The target is YbeY from Alphaproteobacteria, an endoribonuclease involved in ribosomal RNA maturation. The site is a set of strands carrying both hydrophobic and acidic side chains, bordered by helices and loops, including one rich in proline.

Target sequence: MSGDPAQSSEPTASRLDVEVMVEESRWADTIPDASAIAERAARAAYARAAADSFDPAPPAAAELTIVLADDAAVQALNRDYRGKDTPTNVLSFATLDDETAPPPPPGEPLFLGDVILALETCTMEAAEAGKPAADHLFHLVVHGVLHCLGFDHEADAEAEEMEALETAILRDHGLPDPYAPDPHPDDQQEEAAAPSPERER

Starting design, a 75-residue minibinder: MTWEEEREFRDEVLELAREIRLGSSEEAVRILKENPELREKAERVRREKEAGSIPFFPILVALILKVLEEEEARQ

Predicted structure:
Amino acid sequence: MSGDPAQSSEPTASRLDVEVMVEESRWADTIPDASAIAERAARAAYARAAADSFDPAPPAAAELTIVLADDAAVQALNRDYRGKDTPTNVLSFATLDDETAPPPPPGEPLFLGDVILALETCTMEAAEAGKPAADHLFHLVVHGVLHCLGFDHEADAEAEEMEALETAILRDHGLPDPYAPDPHPDDQQEEAAAPSPERER
Amino acid sequence: MTWEEEREFRDEVLELAREIRLGSSEEAVRILKENPELREKAERVRREKEAGSIPFFPILVALILKVLEEEEARQ
């Protein structure tokens, strides 16, 4: 009863190289293994979604940067690059949204983009929802990585597809459905975190 | 910028971000003031950004530019 490890080996041929930078030390005070959780969440999202995000197949390797920061850093970016001086939990900057980026040569890594998280907002949201901060961090990283993979929530149908995928990924890792009958404020915060103004159309 | 130049630039930006401790603007500014080579690297990031030579927008580039601007405002 080995499940399907041989059939799942095709996704393991596509490697995600994750760089997690802890730029706000209080992340570790709040969530002692925050870097490992962020890396695990990013790999989970990539492993589940990459085959569906690339045609004909994912690259041999992809790269992602995750920055664990604070509200001040994220709000400044949101203000300066999005024109929105509002609190937000996560910002994602997807390289696939940049039409000027050169494609990598065959066999070279594809840079997916950057994800930055705001400690105070993420912690407050977790407390308000009655969930562990670590679980919320996992979800927000999954959300940010799916955005970098080209998933979108501008239309209701796209939002439902993206939320269903997020729920499936979290479930595979033993986490509850983040969209169960409670409000979904992170969807609204992710829209507020849209890519840099210099890359907006 | 070629792919090879882009890869080298990204690696340089990552190294710079680690060296200047971007999570604390006070410490980042102090490190730039005390380390002219790191400051020169940050200024290169600004020049490349202004020249439109960055084909993607990493968060680290934005944070480095914020620190450089803060350091200049304290002059």

All structures and binding outcomes here are computational estimates, and none has been checked by experiment. Each step makes one swap in the running best, which is initially the starting design.

## Step 1: Phe57

What is the effect of tyrosine in place of Phe57, in the loop before the binder's fourth helix?

Prediction: The swap is expected to be neutral. Phenylalanine only grazes target Asp114, whereas tyrosine rests against target Thr65 and Phe111. Those contacts bring no clear advantage, which suggests that either aromatic ring serves here. The starting design remains the running best.

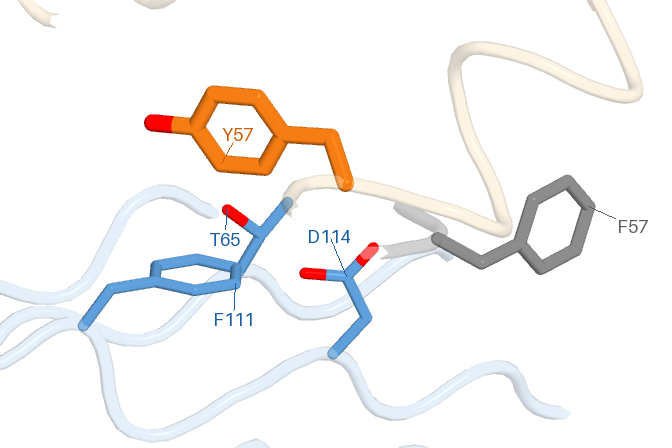
Tyrosine (orange) in place of Phe57 (gray), with target Thr65, Phe111 and Asp114 in blue and the old binder overlaid on the new pose. The close-ups each come from a single predicted structure, whose polar contacts are dashed; the text counts only contacts that most of the models share.

## Step 2: Glu6

How does the design fare with tyrosine in place of Glu6, in the binder's first helix?

Prediction: This swap is predicted to be beneficial. Glutamate hardly reaches target Pro102, while tyrosine packs against target Ala101, Pro102 and Phe111. A ring plausibly suits this nonpolar patch better than a charge does. Binder Arg7 also meets target Phe111, although the backbone of binder Leu22 and Gly23 loses its hydrogen bonds to target Glu23. Tyr6 joins the running best.

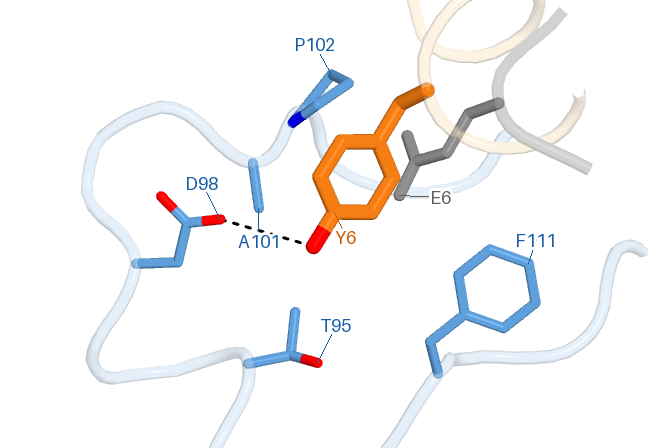
Tyrosine in place of Glu6, with target Thr95, Asp98, Ala101, Pro102 and Phe111.

## Step 3: Trp3

What follows from isoleucine in place of Trp3, near the start of the binder's first helix?

Prediction: A deleterious effect is predicted. Tryptophan lies along the target loop from Pro102 to Pro105 and against Glu108, but isoleucine merely brushes target Pro105, Pro106 and Glu108. The pose shifts, and binder Tyr6 leaves its patch for target Pro105 and Glu108. Prolines stack well on aromatic faces, which may explain the loss. Trp3 stays.

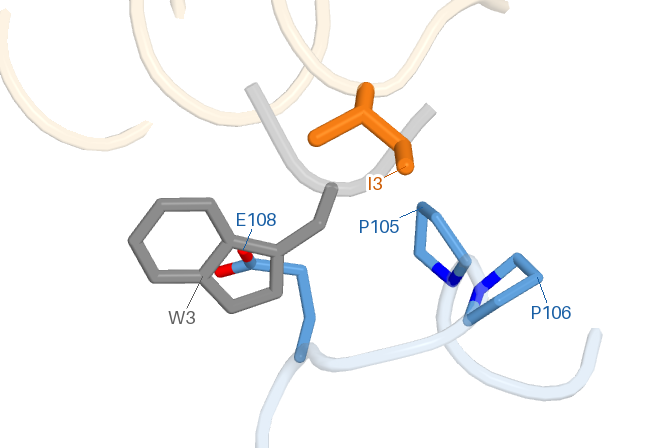
Isoleucine in place of Trp3, with target Pro105, Pro106 and Glu108 and the old binder overlaid on the new pose.

## Step 4: Trp3

What about valine in place of Trp3, at the same binder position?

Prediction: Valine is also predicted to be deleterious. Of tryptophan's broad contact with the target loop, only packing against Pro105 survives. Again the pose shifts and binder Tyr6 leaves target Ala101, Pro102 and Phe111. A branched aliphatic side chain seems unable to replace the large flat ring, so the running best is unchanged.

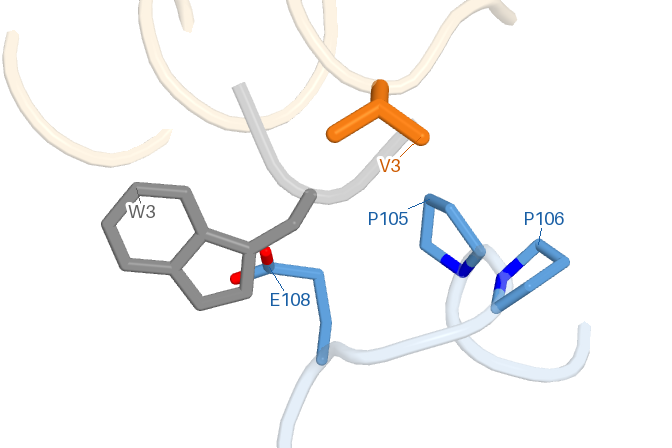
Valine in place of Trp3, with target Pro105, Pro106 and Glu108 and the old binder superimposed on the new pose.

## Step 5: Arg18

What does tyrosine in place of Arg18 do, further along the binder's first helix?

Prediction: It is predicted to be deleterious. Arginine forms a salt bridge with target Glu19, whereas tyrosine only skims target Met21 and Glu23. New contacts elsewhere, including a backbone hydrogen bond between binder Ser24 and target Glu23, apparently do not make up for the lost charge pair. Arg18 is kept.

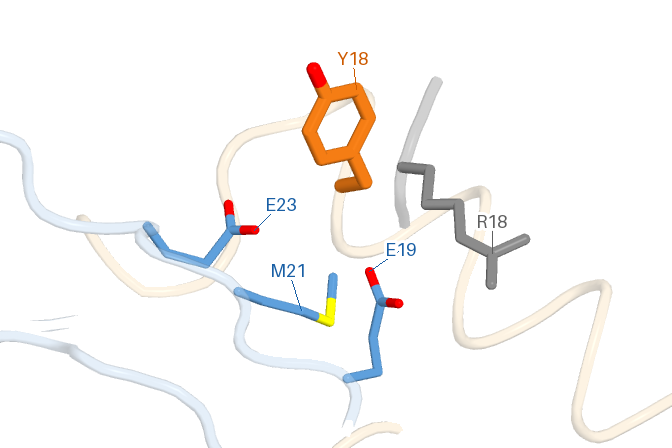
Tyrosine in place of Arg18, with target Glu19, Met21 and Glu23.

## Step 6: Arg18

How does the binder respond to histidine in place of Arg18?

Prediction: The computed effect is deleterious. The salt bridge to target Glu19 again gives way to faint contact with Met21 and Glu23, though binder Gly23 and Ser25 gain hydrogen bonds to target Asp70. Histidine is shorter than arginine and mostly uncharged at neutral pH, so it is probably a poor partner for the glutamate. The swap is dropped.

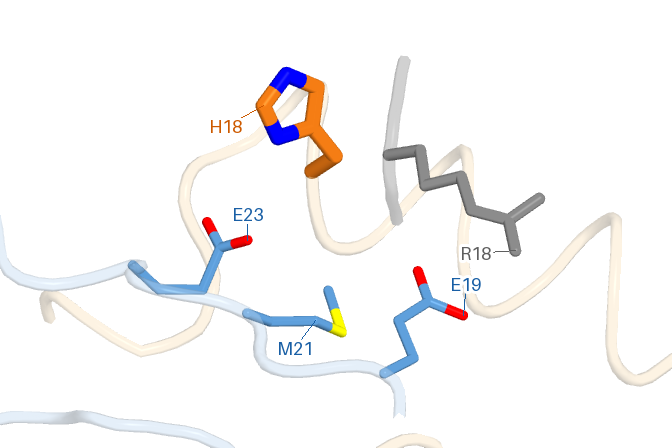
Histidine in place of Arg18, with target Glu19, Met21 and Glu23.

## Step 7: Arg7

What happens with isoleucine in place of Arg7, in the binder's first helix?

Prediction: The swap is predicted to be strongly deleterious. Arginine lies against target Phe111 in the running best, while isoleucine makes no lasting target contact. Binder Trp3 also loses target Pro102, and binder Tyr6 loses target Ala101. Reach and charge may both matter, since this arginine pairs with target Glu63 in the starting design. Arg7 stays.

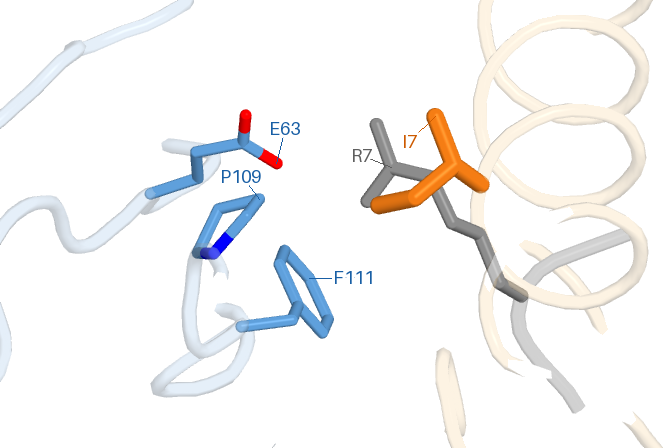
Isoleucine in place of Arg7, with target Glu63, Pro109 and Phe111.

## Step 8: Arg10

What comes of lysine in place of Arg10, one turn further along that binder helix?

Prediction: Lysine is expected to be deleterious. It keeps arginine's hydrogen bond to target Thr65 and its packing against Phe111, but lacks the salt bridge to target Asp114. Positive charge alone appears insufficient, perhaps because arginine's broad guanidinium group can engage several partners at once. The running best retains Arg10.

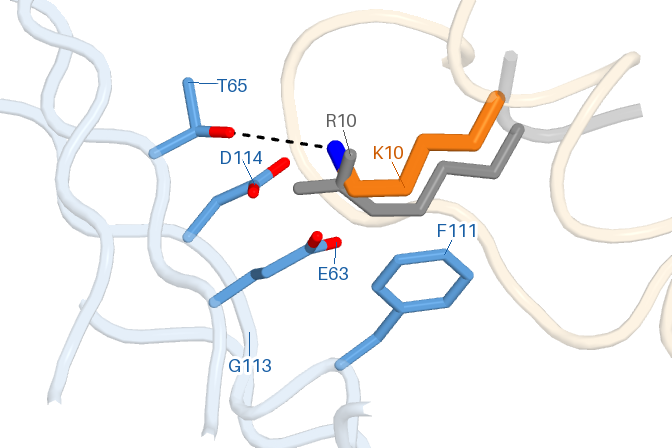
Lysine in place of Arg10, with target Glu63, Thr65, Phe111 and Asp114.

## Step 9: Leu63

How does asparagine in place of Leu63, in the binder's fourth helix, affect the design?

Prediction: A strongly deleterious effect is predicted. Leucine sits against target Glu23 and Val67. Asparagine still touches Glu23 and adds a hydrogen bond to it, but loses Val67, and binder Arg7 comes away from target Phe111. The polar bond seems a poor exchange for hydrophobic cover of the strand, and Leu63 is kept.

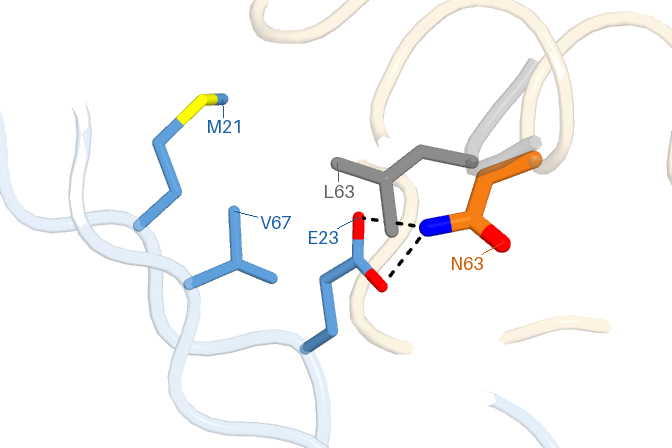
Asparagine in place of Leu63, with target Met21, Glu23 and Val67.

## Step 10: Ile59

What is the result of arginine in place of Ile59, at the start of the binder's fourth helix?

Prediction: Arginine is predicted to be strongly deleterious. Isoleucine nestles among target Val67, Phe93, Asp114, Val115 and Ile116. The variant cannot be placed reliably on the target, so its contacts are unknown. A long, charged side chain probably fits badly in this largely hydrophobic pocket. The swap is discarded.

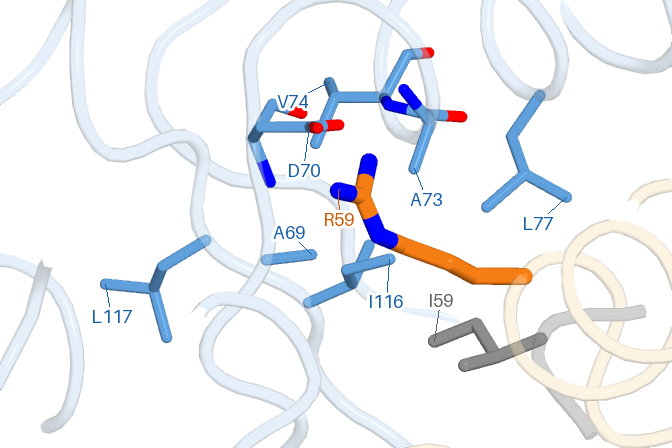
Arginine in place of Ile59, with the variant overlaid on the earlier pose near target Ala69, Asp70, Ala73, Leu77 and Ile116.

## Step 11: Leu60

What does tyrosine in place of Leu60, the next residue in that binder helix, do?

Prediction: The modelled effect is deleterious. Leucine lightly touches target Met21 and Thr65. Tyrosine packs against target Met21, Glu23 and Val67 and hydrogen-bonds to Glu23, while binder Ile59 loses target Val115. The ring may disturb its neighbor, but the contacts do not clearly explain the result. Leu60 stays.

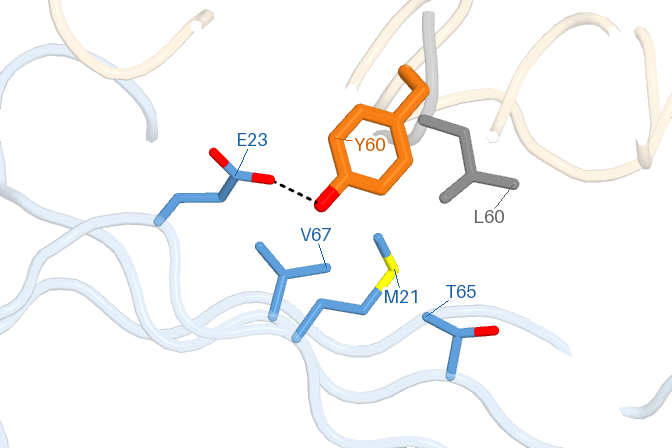
Tyrosine in place of Leu60, with target Met21, Glu23, Thr65 and Val67.

## Step 12: Phe57

How does the design fare with serine in place of Phe57, in the binder loop?

Prediction: Serine is predicted to be deleterious. It has no persistent target contact, where phenylalanine has a glancing one with Asp114. Binder Trp3 and Arg7 also lose target Pro102 and Phe111, respectively. Since tyrosine is tolerated here, an aromatic ring may help hold the loop in shape. Phe57 is retained.

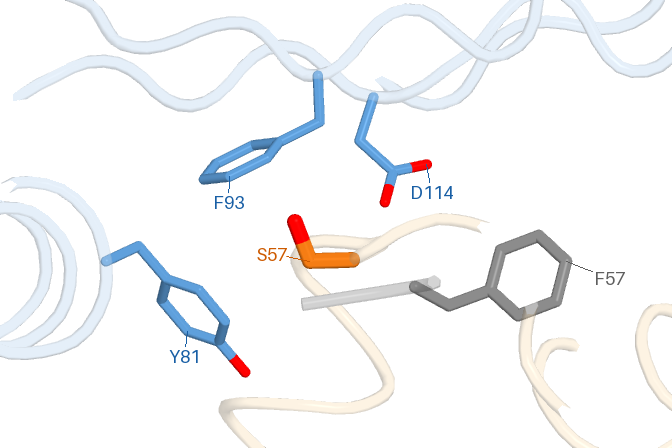
Serine in place of Phe57, with target Tyr81, Phe93 and Asp114.

## Step 13: Pro58

What follows from phenylalanine in place of Pro58, just before the binder's fourth helix?

Prediction: A neutral outcome is expected. Proline rests against target Tyr81 and Phe93, whereas the new ring meets target Phe111 and Asp114 in a shifted pose. Binder Phe57 takes over proline's former partners, while binder Ile59 loses target Val67. Gains and losses seem to cancel, and the running best stands.

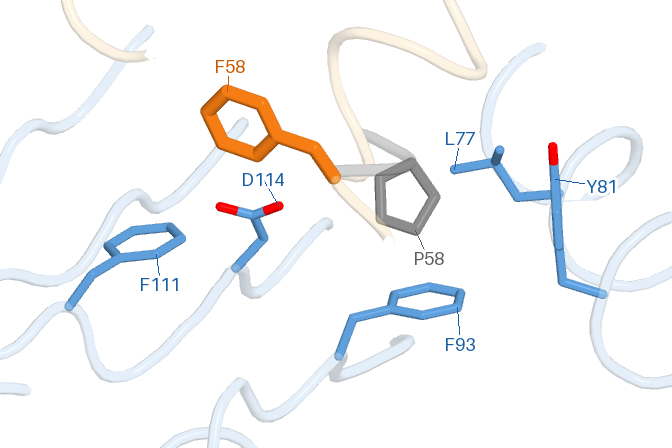
Phenylalanine in place of Pro58, with target Tyr81, Phe93, Phe111 and Asp114.

## Step 14: Ile59

What happens with leucine in place of Ile59, in the binder's fourth helix?

Prediction: Leucine is predicted to be neutral. It keeps contact with target Phe93, Asp114 and Ile116, and trades Val67 and Val115 for Leu77, Leu91 and Ser92. The pocket apparently accepts an aliphatic side chain of equal size with different branching. The swap is not carried forward.

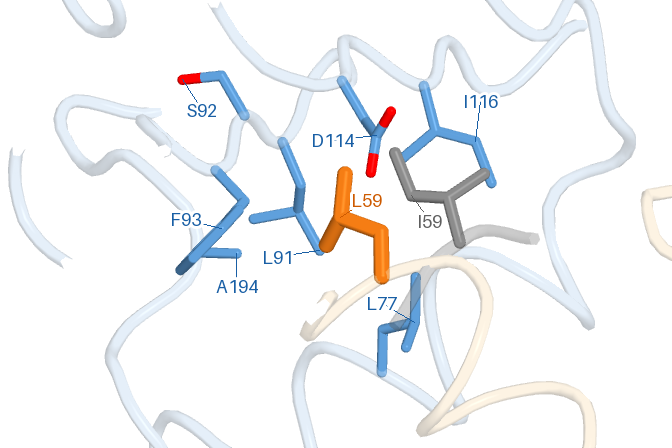
Leucine in place of Ile59, with target Leu77, Leu91, Ser92, Phe93, Asp114 and Ile116.

## Step 15: Ile59

And what of valine in place of Ile59, at the same binder position?

Prediction: This swap is computed to be beneficial. Valine keeps isoleucine's packing against target Val67, Phe93, Asp114 and Ile116 but not Val115, and binder Phe56 loses target Asp98. The contacts alone do not explain the gain, though a smaller hydrophobic side chain may settle in more easily. Val59 enters the running best.

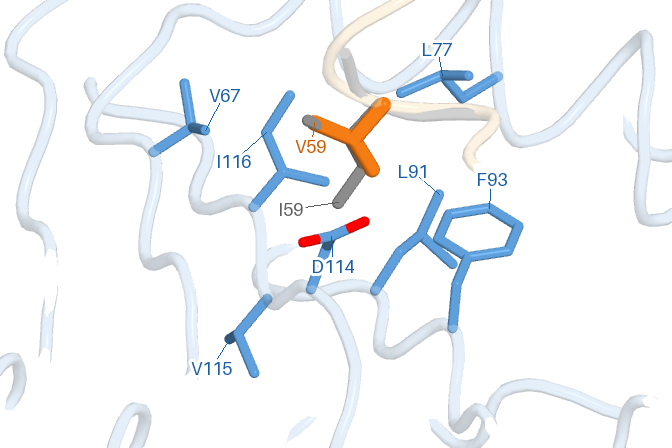
Valine in place of Ile59, with target Val67, Phe93, Asp114, Val115 and Ile116.

## Step 16: Pro58

What is the effect of aspartate in place of Pro58, in the binder loop beside Val59?

Prediction: Aspartate is predicted to be beneficial. It gives up proline's packing against target Tyr81 and Phe93 and sits near the like charge of target Asp114, so its own contacts offer no explanation. The gain may come from a shift in pose. Binder Leu14 reaches target Glu19, and the backbone of binder Leu22 and Gly23 hydrogen-bonds to target Glu23, although binder Trp3 and Tyr6 lose some contact with the proline-rich loop. The running best now includes Asp58.

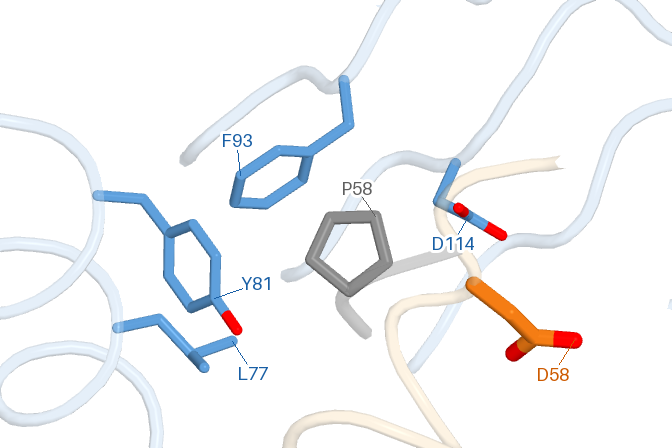
Aspartate in place of Pro58, with target Leu77, Tyr81, Phe93 and Asp114.

## Step 17: Leu22

What comes of tyrosine in place of Leu22, in the loop after the binder's first helix?

Prediction: The expected effect is deleterious. Leucine's backbone hydrogen-bonds to target Glu23, whereas tyrosine only grazes target Ser25. Hydrogen bonds also disappear between binder Gly23 and target Asp70, and between binder Ser24 and target Glu23 and Glu24. The ring may unsettle a loop that works mainly through its backbone. Leu22 stays.

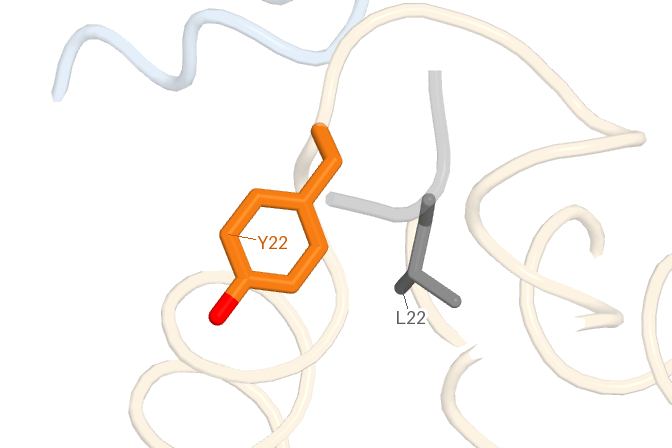
Tyrosine in place of Leu22, with the old binder overlaid on the new pose and no target residue near enough to draw.

## Step 18: Val59

How does tyrosine in place of Val59, in the binder's fourth helix, turn out?

Prediction: It is predicted to be strongly deleterious. Tyrosine keeps valine's contacts with target Val67, Asp114 and Ile116, but loses Phe93 and reaches Glu23 and Leu77. Binder Leu22 and Gly23 lose their backbone hydrogen bonds to target Glu23. The ring is probably too bulky for this pocket, and the running best keeps Val59.

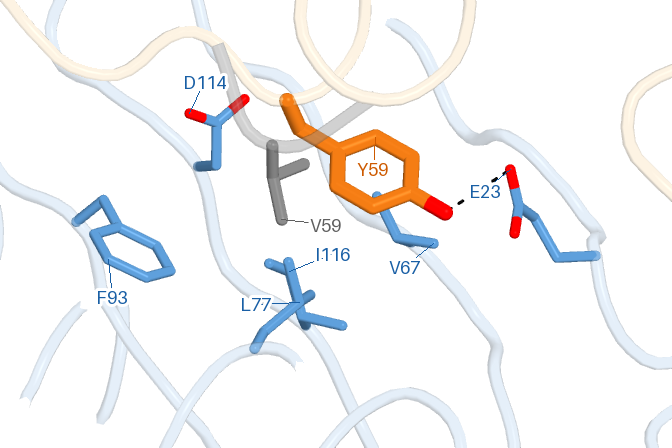
Tyrosine in place of Val59, with target Glu23, Val67, Leu77, Phe93, Asp114 and Ile116.

## The resulting design

The overall best carries tyrosine in place of Glu6, aspartate in place of Pro58 and valine in place of Ile59. Together these swaps are predicted to be strongly beneficial relative to the start, and the interface is modelled with confidence.

Final sequence: MTWEEYREFRDEVLELAREIRLGSSEEAVRILKENPELREKAERVRREKEAGSIPFFDVLVALILKVLEEEEARQ

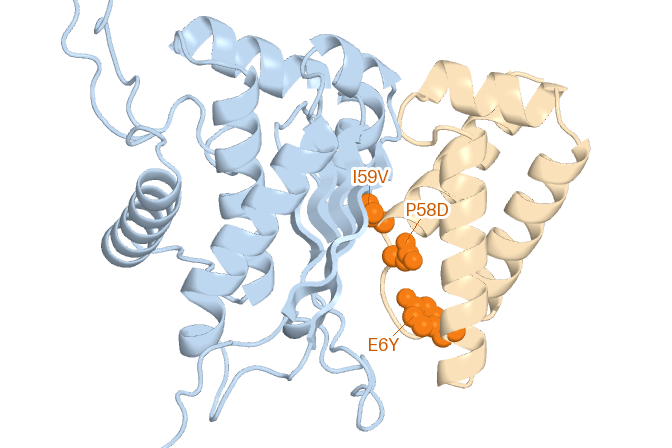
The whole final complex, with the target pale blue, the binder pale orange and the side chains that differ from the start as orange spheres.

## What the target wants

On the target's strands, the predictions favor a compact aliphatic residue at binder position 59, facing target Val67, Phe93 and Ile116. Valine does best, with isoleucine and leucine behind it. Nearby, they favor leucine at binder positions 60 and 63 and an aromatic ring at 57, which in the final design lies against target Tyr81 and Phe93. Aspartate is preferred at binder position 58, possibly through its effect on the pose.

Along the binder's first helix, the predictions favor tryptophan at position 3 against the target's prolines. Tyrosine at 6 helps when introduced, although its packing does not persist in the final pose. Arginine is preferred at binder positions 7, 10 and 18, which in the final design engage target Glu63, Thr65 and Glu19, respectively. The binder loop from Leu22 to Ser24 adds backbone hydrogen bonds to target Glu23 and Asp70.

The predictions argue most strongly against a long charged or bulky aromatic residue at binder position 59, a small polar one at 63 and a short hydrophobic one at 7. They also disfavor removing the rings at 3 and 57, replacing the arginines at 10 and 18, and putting tyrosine at 22 or 60, even where it makes new contacts.